Side-chain swaps in a minibinder against an Azospirillum carrier domain-containing protein

The target is a carrier domain-containing protein from an unclassified Azospirillum.

Target sequence: MAVIRQVEAAIRTALFDPDILVDEQTTAADVDGWDSLSHVRIILEIEKRLGISIDGSEASYVKTVGELVDLIGRILSRSGKVIQR

Starting binder sequence: SERIDEIVESILRTLSRFPNLLEEIKKNKRKNARDLIHFLVWVLIRRYDADEEEIREVVIEVFRELGFSDEEIEEILELFEYIMYFYRRRRRR

The predicted pose of the binder on its target:
């Protein structure tokens, strides 16, 4: 599954909303219920689903879903994990 | 208990990974209490498979460690019971 779809699934789980759709330009402000604390929940869910560790300060500075996907992609590449774009 | 203490320590360590978040919580205690309860309930269910009693105990201790008074925690527990009511209804689907 593509990284952006894994991010979308994590957002849905963390916010209890199975109908959320995101694209690369989506920001937290575009998504009801995405705030500072639910951002942490989203990051934790991504870590669990993908088996990675995301630096909390890097995660705090991403502005869009696309930037989050790029960050995750870099982490997966460094760890040698297989990703499907 | 030892399990509760370990969970509280782990949660505080997790929150410390997001330093701007801790400052925001301390700056606006009442504003952030509801969101912090939702965060704690979610984490405790999803990562620790905690039951409601364990969740209540962890909520009390985390809020205490973040500098909330006993009186503030009593008010927080009223909000907690309201939030747990909605979590129960969601899980019964």
């Amino acid at each position: 599954m593509a990284v952006i779809r894994q991010v979308e699934a994590a957002i849905r789980t963390a916010l209890f909303d199975p109908d959320i759709l995101v694209d690369e330009q989506t920001t937290a402000a575009d998504v009801d219920g995405w705030d500072s604390l639910s951002h942490v929940r989203i990051i934790l869910e991504i870590e669990k689903r993908l088996g990675i560790s995301i630096d909390g300060s890097e995660a705090s500075y991403v502005k869009t879903v696309g930037e989050l996907v790029d960050l995750i992609g870099r982490i997966l590449s460094r760890s040698g994990k297989v990703i499907q774009r | 208990s030892e399990r509760i203490d370990e969970i509280v320590e782990s949660i505080l360590r997790t929150l410390s990974r997001f330093p701007n978040l801790l400052e925001e919580i301390k700056k606006n205690k009442r504003k952030n209490a509801r969101d912090l309860i939702h965060f704690l309930v979610w984490v405790l269910i999803r990562r620790y498979d905690a039951d409601e009693e364990e969740i209540r105990e962890v909520v009390i201790e985390v809020f205490r460690e973040l500098g909330f008074s006993d009186e503030e925690i009593e008010e927080i527990l009223e909000l907690f019971e309201y939030i747990m009511y909605f979590y129960r209804r969601r899980r019964r689907r």

All structures and binding effects described here come from computation, and none has been measured.

Round 1. The swap I4->V shortens a side chain in the binder's first helix, where I4 makes no lasting contact with the target. Predicted binding moves in neither direction, and the starting sequence remains the working design. V4 is also out of contact, and although binder R46 loses its packing against target T13, this has no evident cost. Removing a methyl group away from the interface probably gives the target little to respond to.

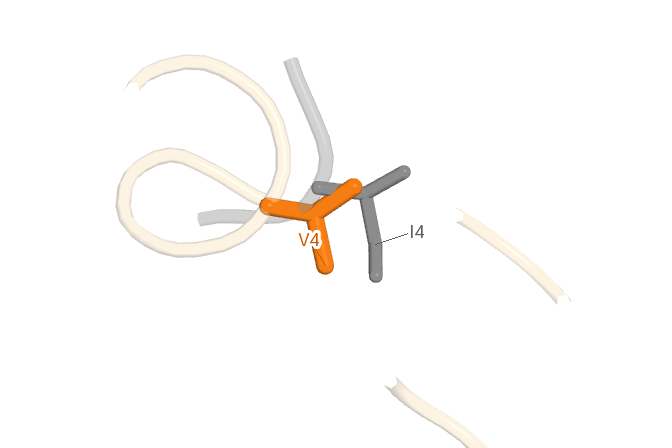
The I4->V site, with no target residue near enough to draw; close-ups show the old side chain in gray, the new one in orange and target residues in blue. These views use one predicted model apiece and draw its polar contacts as dashes; only those that persist from model to model count as bonds in the text.

Round 2. R46->F replaces an arginine in binder helix 3 that packs against target T13 and forms a salt bridge with E45, while lying near the target's positively charged K48 and R49. The binder with R46->F is predicted to be a much stronger hit and becomes the working design. F46 rests against target F16. Elsewhere, binder F18 gains contact with target I43, and binder P19 with target S57. Aromatic packing and relief from like-charge repulsion together seem to be worth more than the lost salt bridge.

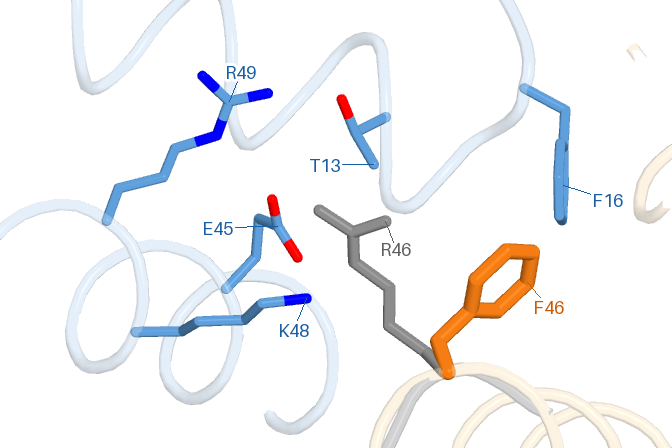
R46->F beside target T13, F16, E45, K48 and R49.

Round 3. R90->F changes a residue in binder helix 5 whose arginine side chain lies against target F16. The variant is a keeper, expected to bind better than the working design, which now carries F46 and F90. The new side chain has the same partner as the old one. A phenyl ring likely covers the nonpolar face of target F16 better than a flexible, charged side chain does, adding to the aromatic cluster formed by binder W42, F46 and Y87.

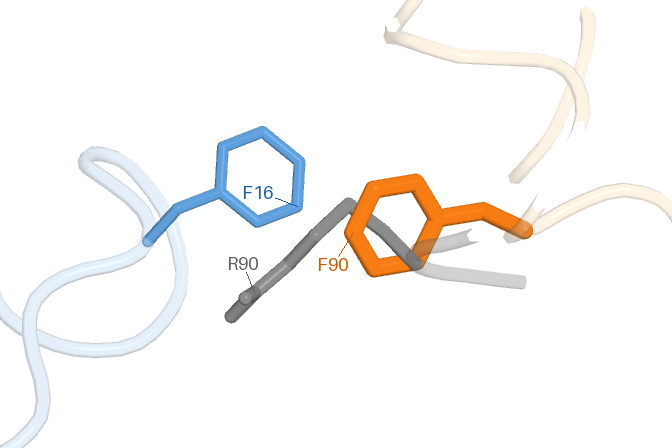
R90->F beside target F16.

Round 4. W42->D puts a short acidic side chain in binder helix 3, where the tryptophan packs against target F16 and R41. In terms of predicted binding, the variant is severely impaired, and W42 stays. The complex cannot be modelled with confidence, so no contacts can be assigned to D42. Although aspartate could in principle pair with target R41, it probably offers too little surface to replace the ring and brings a charge into a largely nonpolar patch.

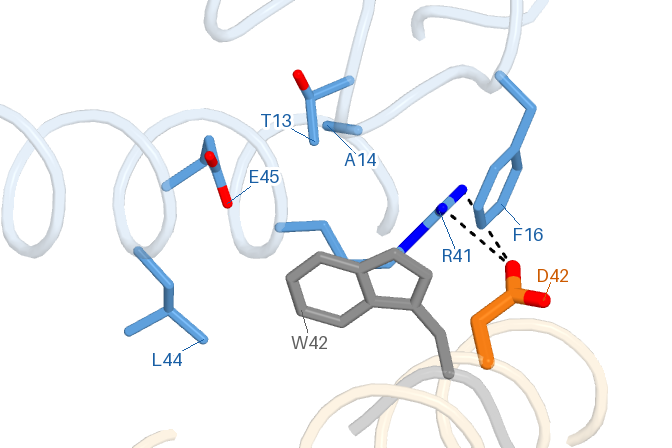
W42->D among target T13, A14, F16, R41, L44 and E45.

Round 5. F18->L alters the loop after binder helix 1, where the phenylalanine sits against target V40, I43 and G56. With F18->L in place, the binder is predicted to fall far short of the working design, and the swap is discarded. No reliable binding arrangement emerges. Leucine is also hydrophobic, so the result suggests a need for the reach or flat shape of the ring, which can lie close to the backbone at a glycine such as target G56.

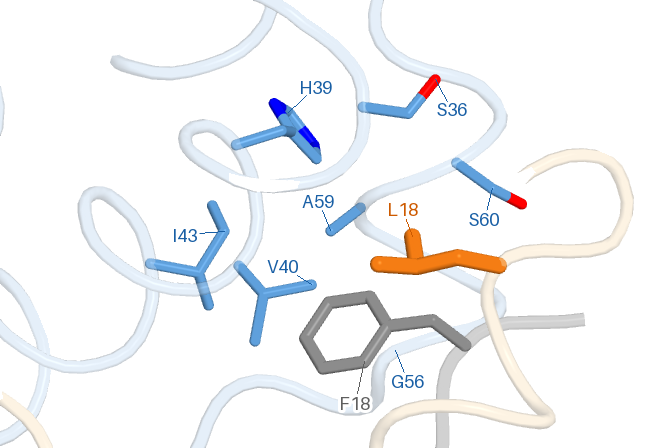
F18->L among target S36, H39, V40, I43, G56, A59 and S60.

Round 6. F39->W enlarges an aromatic residue in binder helix 3 that contacts L37, V40, R41 and L44 along a target helix. The variant's computed binding is far weaker than that of the working design, which keeps F39. The placement of the binder becomes uncertain. Phenylalanine is already closely surrounded by target side chains here, and the larger indole plausibly cannot fit without pushing the helices apart.

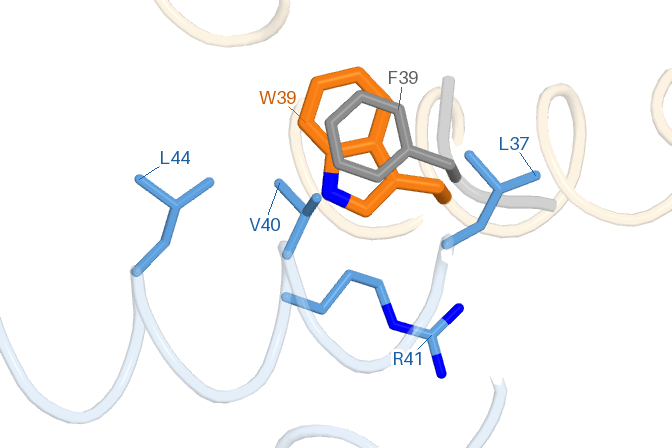
F39->W against target L37, V40, R41 and L44.

Round 7. P19->I replaces the binder loop proline that follows F18 and touches target S57. Predicted binding moves sharply downward, so the proline is retained. I19 nevertheless packs against target S57, S60 and Y61, and its backbone forms a hydrogen bond to S60. These added contacts do not explain the loss. One possibility is that proline's rigid backbone holds the loop in a shape that presents F18 well.

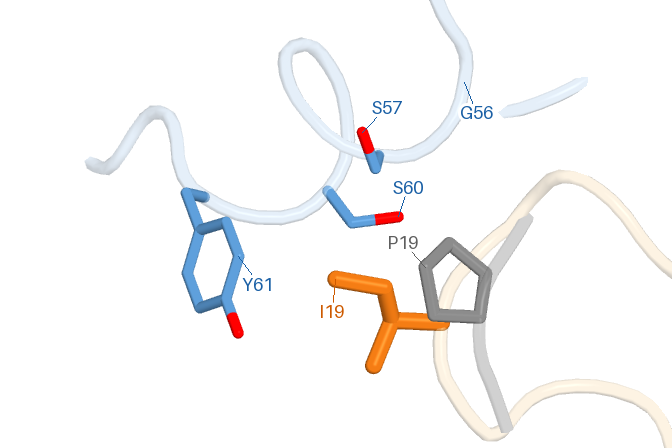
P19->I near target G56, S57, S60 and Y61.

Round 8. L21->W introduces a bulky ring into binder helix 2, at a leucine that leans on target L37. The binder with L21->W is a much weaker hit in the prediction and is not carried forward. Its position on the target is too uncertain for contacts to be read. The space beside target L37 may suit a medium-sized aliphatic side chain but leave too little room for tryptophan.

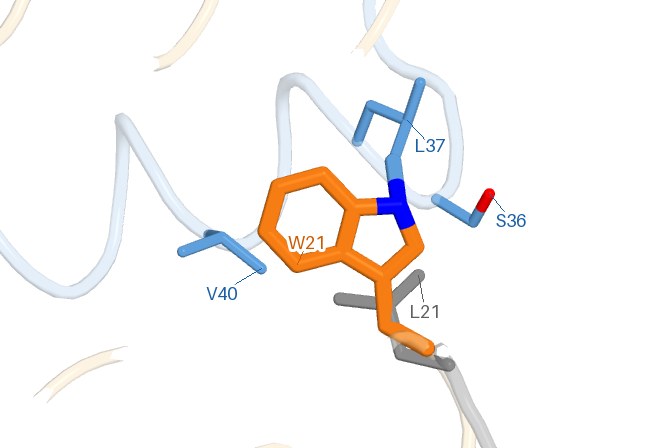
L21->W near target S36, L37 and V40.

Round 9. R17->N shortens and neutralizes a residue in binder helix 1 that forms a salt bridge with target E47 and a hydrogen bond to the backbone of target I54. The variant is dropped, as it is expected to bind worse. N17 makes neither interaction and instead has a backbone-to-backbone hydrogen bond with target S57. Binder R47 also loses contact with target K48. Asparagine probably lacks both the length and the charge needed to take over arginine's role.

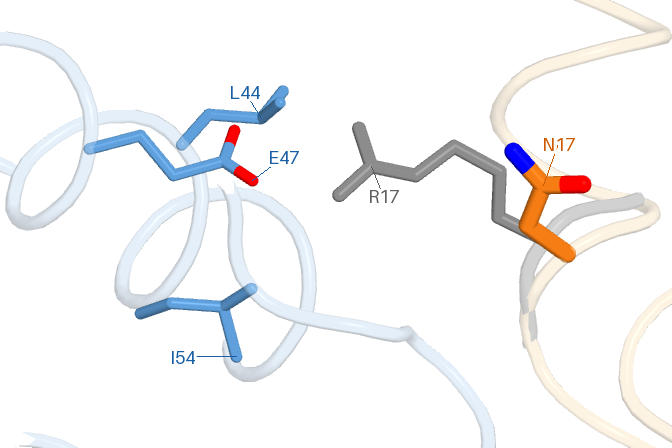
R17->N near target L44, E47 and I54.

Round 10. F18->L + D35->E + Y87->W changes separate parts of the binder together. F18 in the loop packs against target V40, I43 and G56, binder D35 in helix 3 lies near the target's own D35, and Y87 in helix 5 touches target F16. Modelled binding is heavily impaired, and none of these swaps is kept. The prediction gives no trustworthy complex. F18->L alone had a similar effect in round 5 and could account for this result, so the effects of E35 and W87 remain unknown.

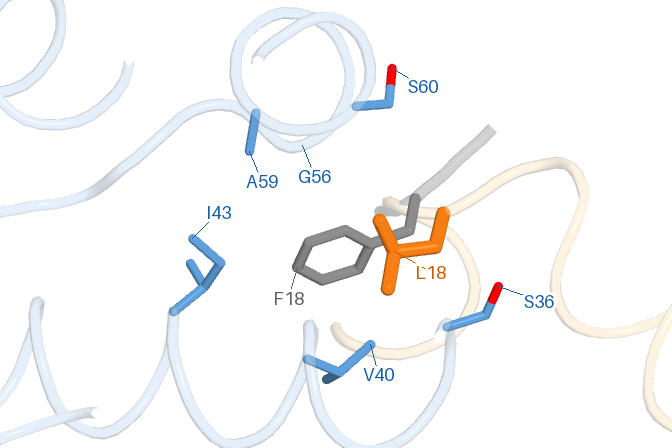
The F18->L swap of this round, among target S36, V40, I43, G56, A59 and S60.

Round 11. W42->V puts a small, branched, nonpolar residue in place of the binder tryptophan that contacts target F16 and R41. With this swap, the binder is predicted to underperform the working design by a wide margin, and W42 stays. V42 still touches both partners, and binder L21 gains contact with target S36. However, binder Y87 loses target F16, P19 loses target S57, and R47 is no longer close to the charge of target K48. Taken with the aspartate result, this suggests that position 42 needs a broad side chain to fill the space and seat the surrounding interface.

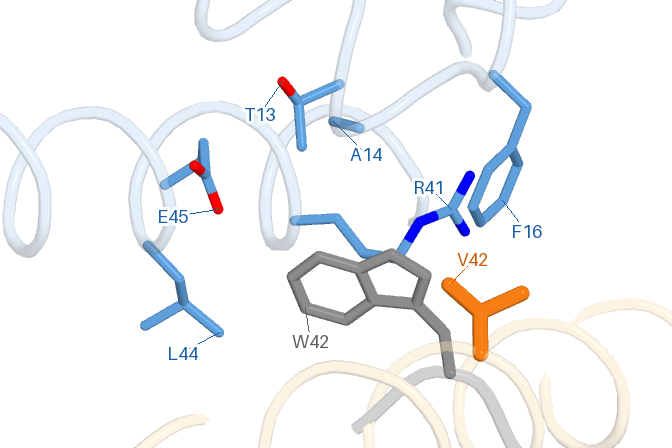
W42->V among target T13, A14, F16, R41, L44 and E45.

Round 12. R17->H places an imidazole in binder helix 1, where arginine links to target E47 and the backbone of I54. The variant's predicted binding is far weaker than that of the working design, so R17 is retained. Like asparagine, histidine is left with a backbone-to-backbone hydrogen bond to target S57. Binder T14 also loses target L44, and binder R47 loses target K48. Both replacements are shorter than arginine and largely or wholly uncharged, which supports a need for a long, positive side chain.

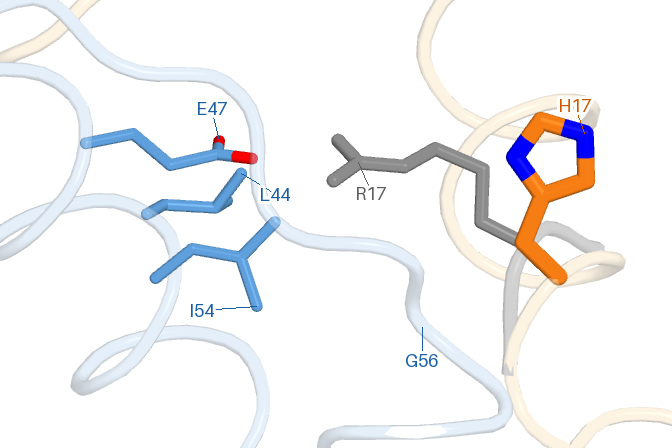
R17->H near target L44, E47, I54 and G56.

Round 13. F46->E replaces the binder helix 3 phenylalanine that packs against target F16 with an acidic residue. The computed change in binding is steeply downward, and F46 remains. E46 only grazes target K48, while binder F90 loses target F16 and binder R47 loses target K48. If avoiding positive charge were all that mattered here, glutamate should do well. Since both arginine and glutamate fare much worse than phenylalanine, nonpolar packing against target F16 is the likelier source of the gain in round 2.

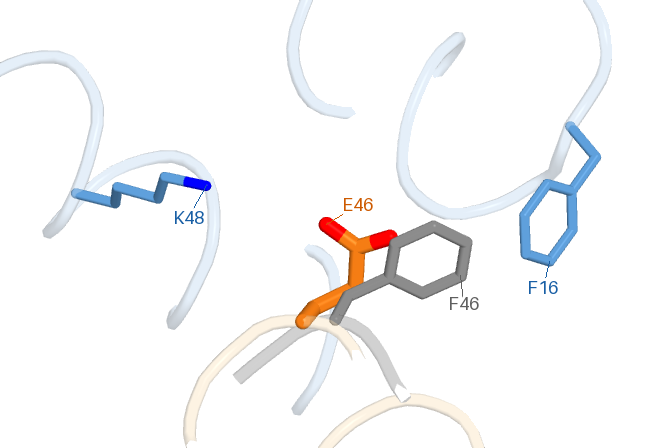
F46->E near target F16 and K48.

Round 14. D35->P removes a binder helix 3 carboxylate that lies close to the like charge of target D35. The binder with D35->P is a stronger predicted hit and becomes the working design, alongside F46 and F90. P35 packs against target L37, and the like-charge pairing is gone. Either change could contribute to the gain. Proline often disrupts helices, but its compact nonpolar ring appears to be accommodated at this position.

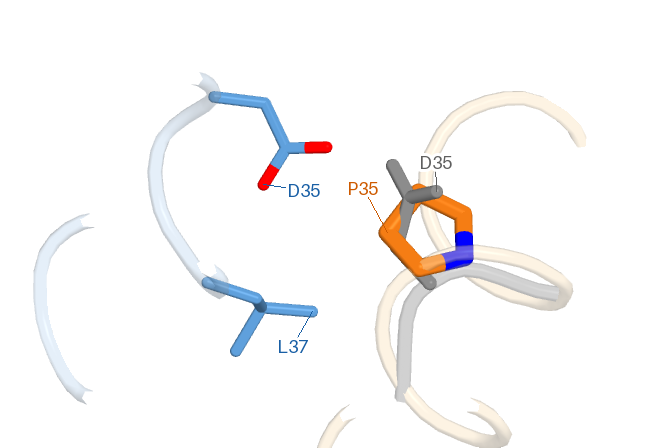
Binder D35->P near target D35 and L37.

Round 15. L36->W enlarges the next residue in binder helix 3, a leucine that also contacts target L37. The variant is expected to bind far worse and is dropped. No dependable model of the complex is obtained. As at binder position 21, tryptophan may overcrowd the group of side chains around target L37, or it may disturb the binder's own packing.

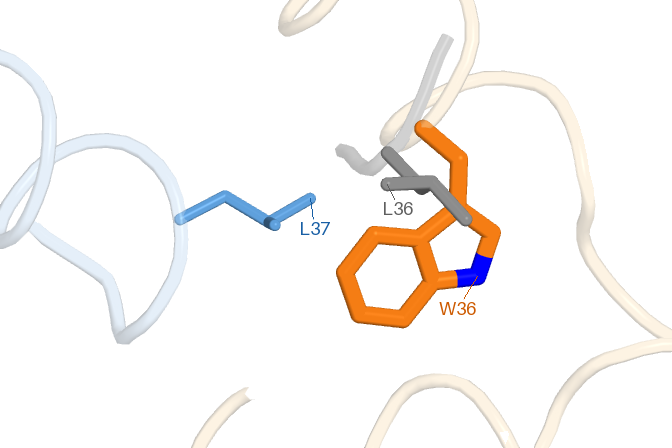
L36->W beside target L37.

Round 16. R47->F replaces a binder helix 3 arginine that packs against target L44 and K48, hydrogen bonds to the L44 backbone and forms a salt bridge with E45, while sitting near the positive charge of K48. Predicted binding is essentially unchanged, and the working design keeps R47. F47 preserves the packing against target L44 and K48, and binder W42 gains contact with target A14. The loss of favorable polar interactions may roughly cancel the benefit of less repulsion and more nonpolar surface.

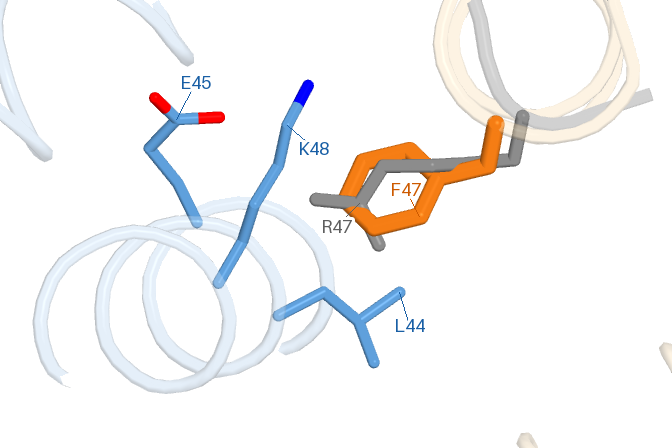
R47->F beside target L44, E45 and K48.

Round 17. W42->F + R47->F + R91->L combines swaps in binder helix 3 with one in the C-terminal tail. W42 contacts target F16 and R41, R47 interacts with target L44, E45 and K48, and R91 has no persistent target contact. With these swaps in place, the binder is predicted to outbind the working design, and all are adopted. F42 packs against target A14, F16 and R41, and F47 against target L44 and K48, while L91 stays out of contact. Binder F46 gains a backbone hydrogen bond to target K48. R47->F was neutral alone and the other swaps were not tested singly, so no individual swap can be credited. Phenylalanine does appear to preserve the aromatic surface at position 42 that aspartate and valine lack.

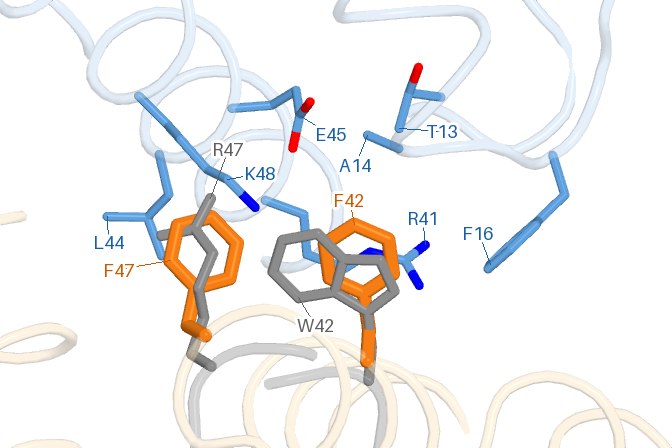
W42->F and R47->F among target T13, A14, F16, R41, L44, E45 and K48.

The best design overall is that of round 17, which carries D35->P + W42->F + R46->F + R47->F + R90->F + R91->L. It is predicted to bind far better than the starting binder, and its interface is modelled with confidence.

Final binder sequence: SERIDEIVESILRTLSRFPNLLEEIKKNKRKNARPLIHFLVFVLIFFYDADEEEIREVVIEVFRELGFSDEEIEEILELFEYIMYFYRRFLRR

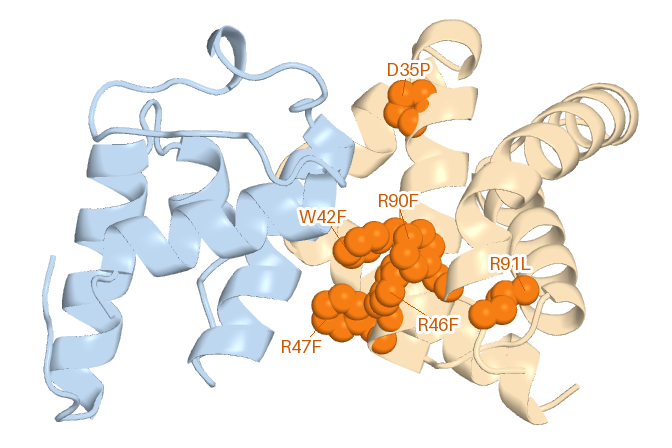
The final complex, with the target in pale blue, the binder in pale orange and side chains that differ from the start as orange spheres.

The predictions favor a binder that surrounds target F16 with aromatic rings, supplied here by F42, F46, F86, Y87 and F90, with Y87 also hydrogen bonding to target R41. Phenylalanine is preferred over the charged residues tried at binder positions 46 and 90, and position 42 appears to need a ring. Along the target helix running from L37 to K48, the models favor closely fitted nonpolar side chains. Binder I25, P35 and L36 meet target L37, F39 lies across target L37, V40 and R41, and T14 and F47 meet target L44, although arginine does about as well at position 47 when that position is changed alone.

At the binder's first helix and loop, the predictions favor a long, positive R17 reaching target E47 and the I54 backbone, an aromatic F18 over target V40, I43 and G56, and proline at position 19. They argue against shortening R17, replacing the ring at 18 or 42 with a smaller nonaromatic side chain, putting tryptophan at 21, 36 or 39, and leaving an aspartate facing target D35.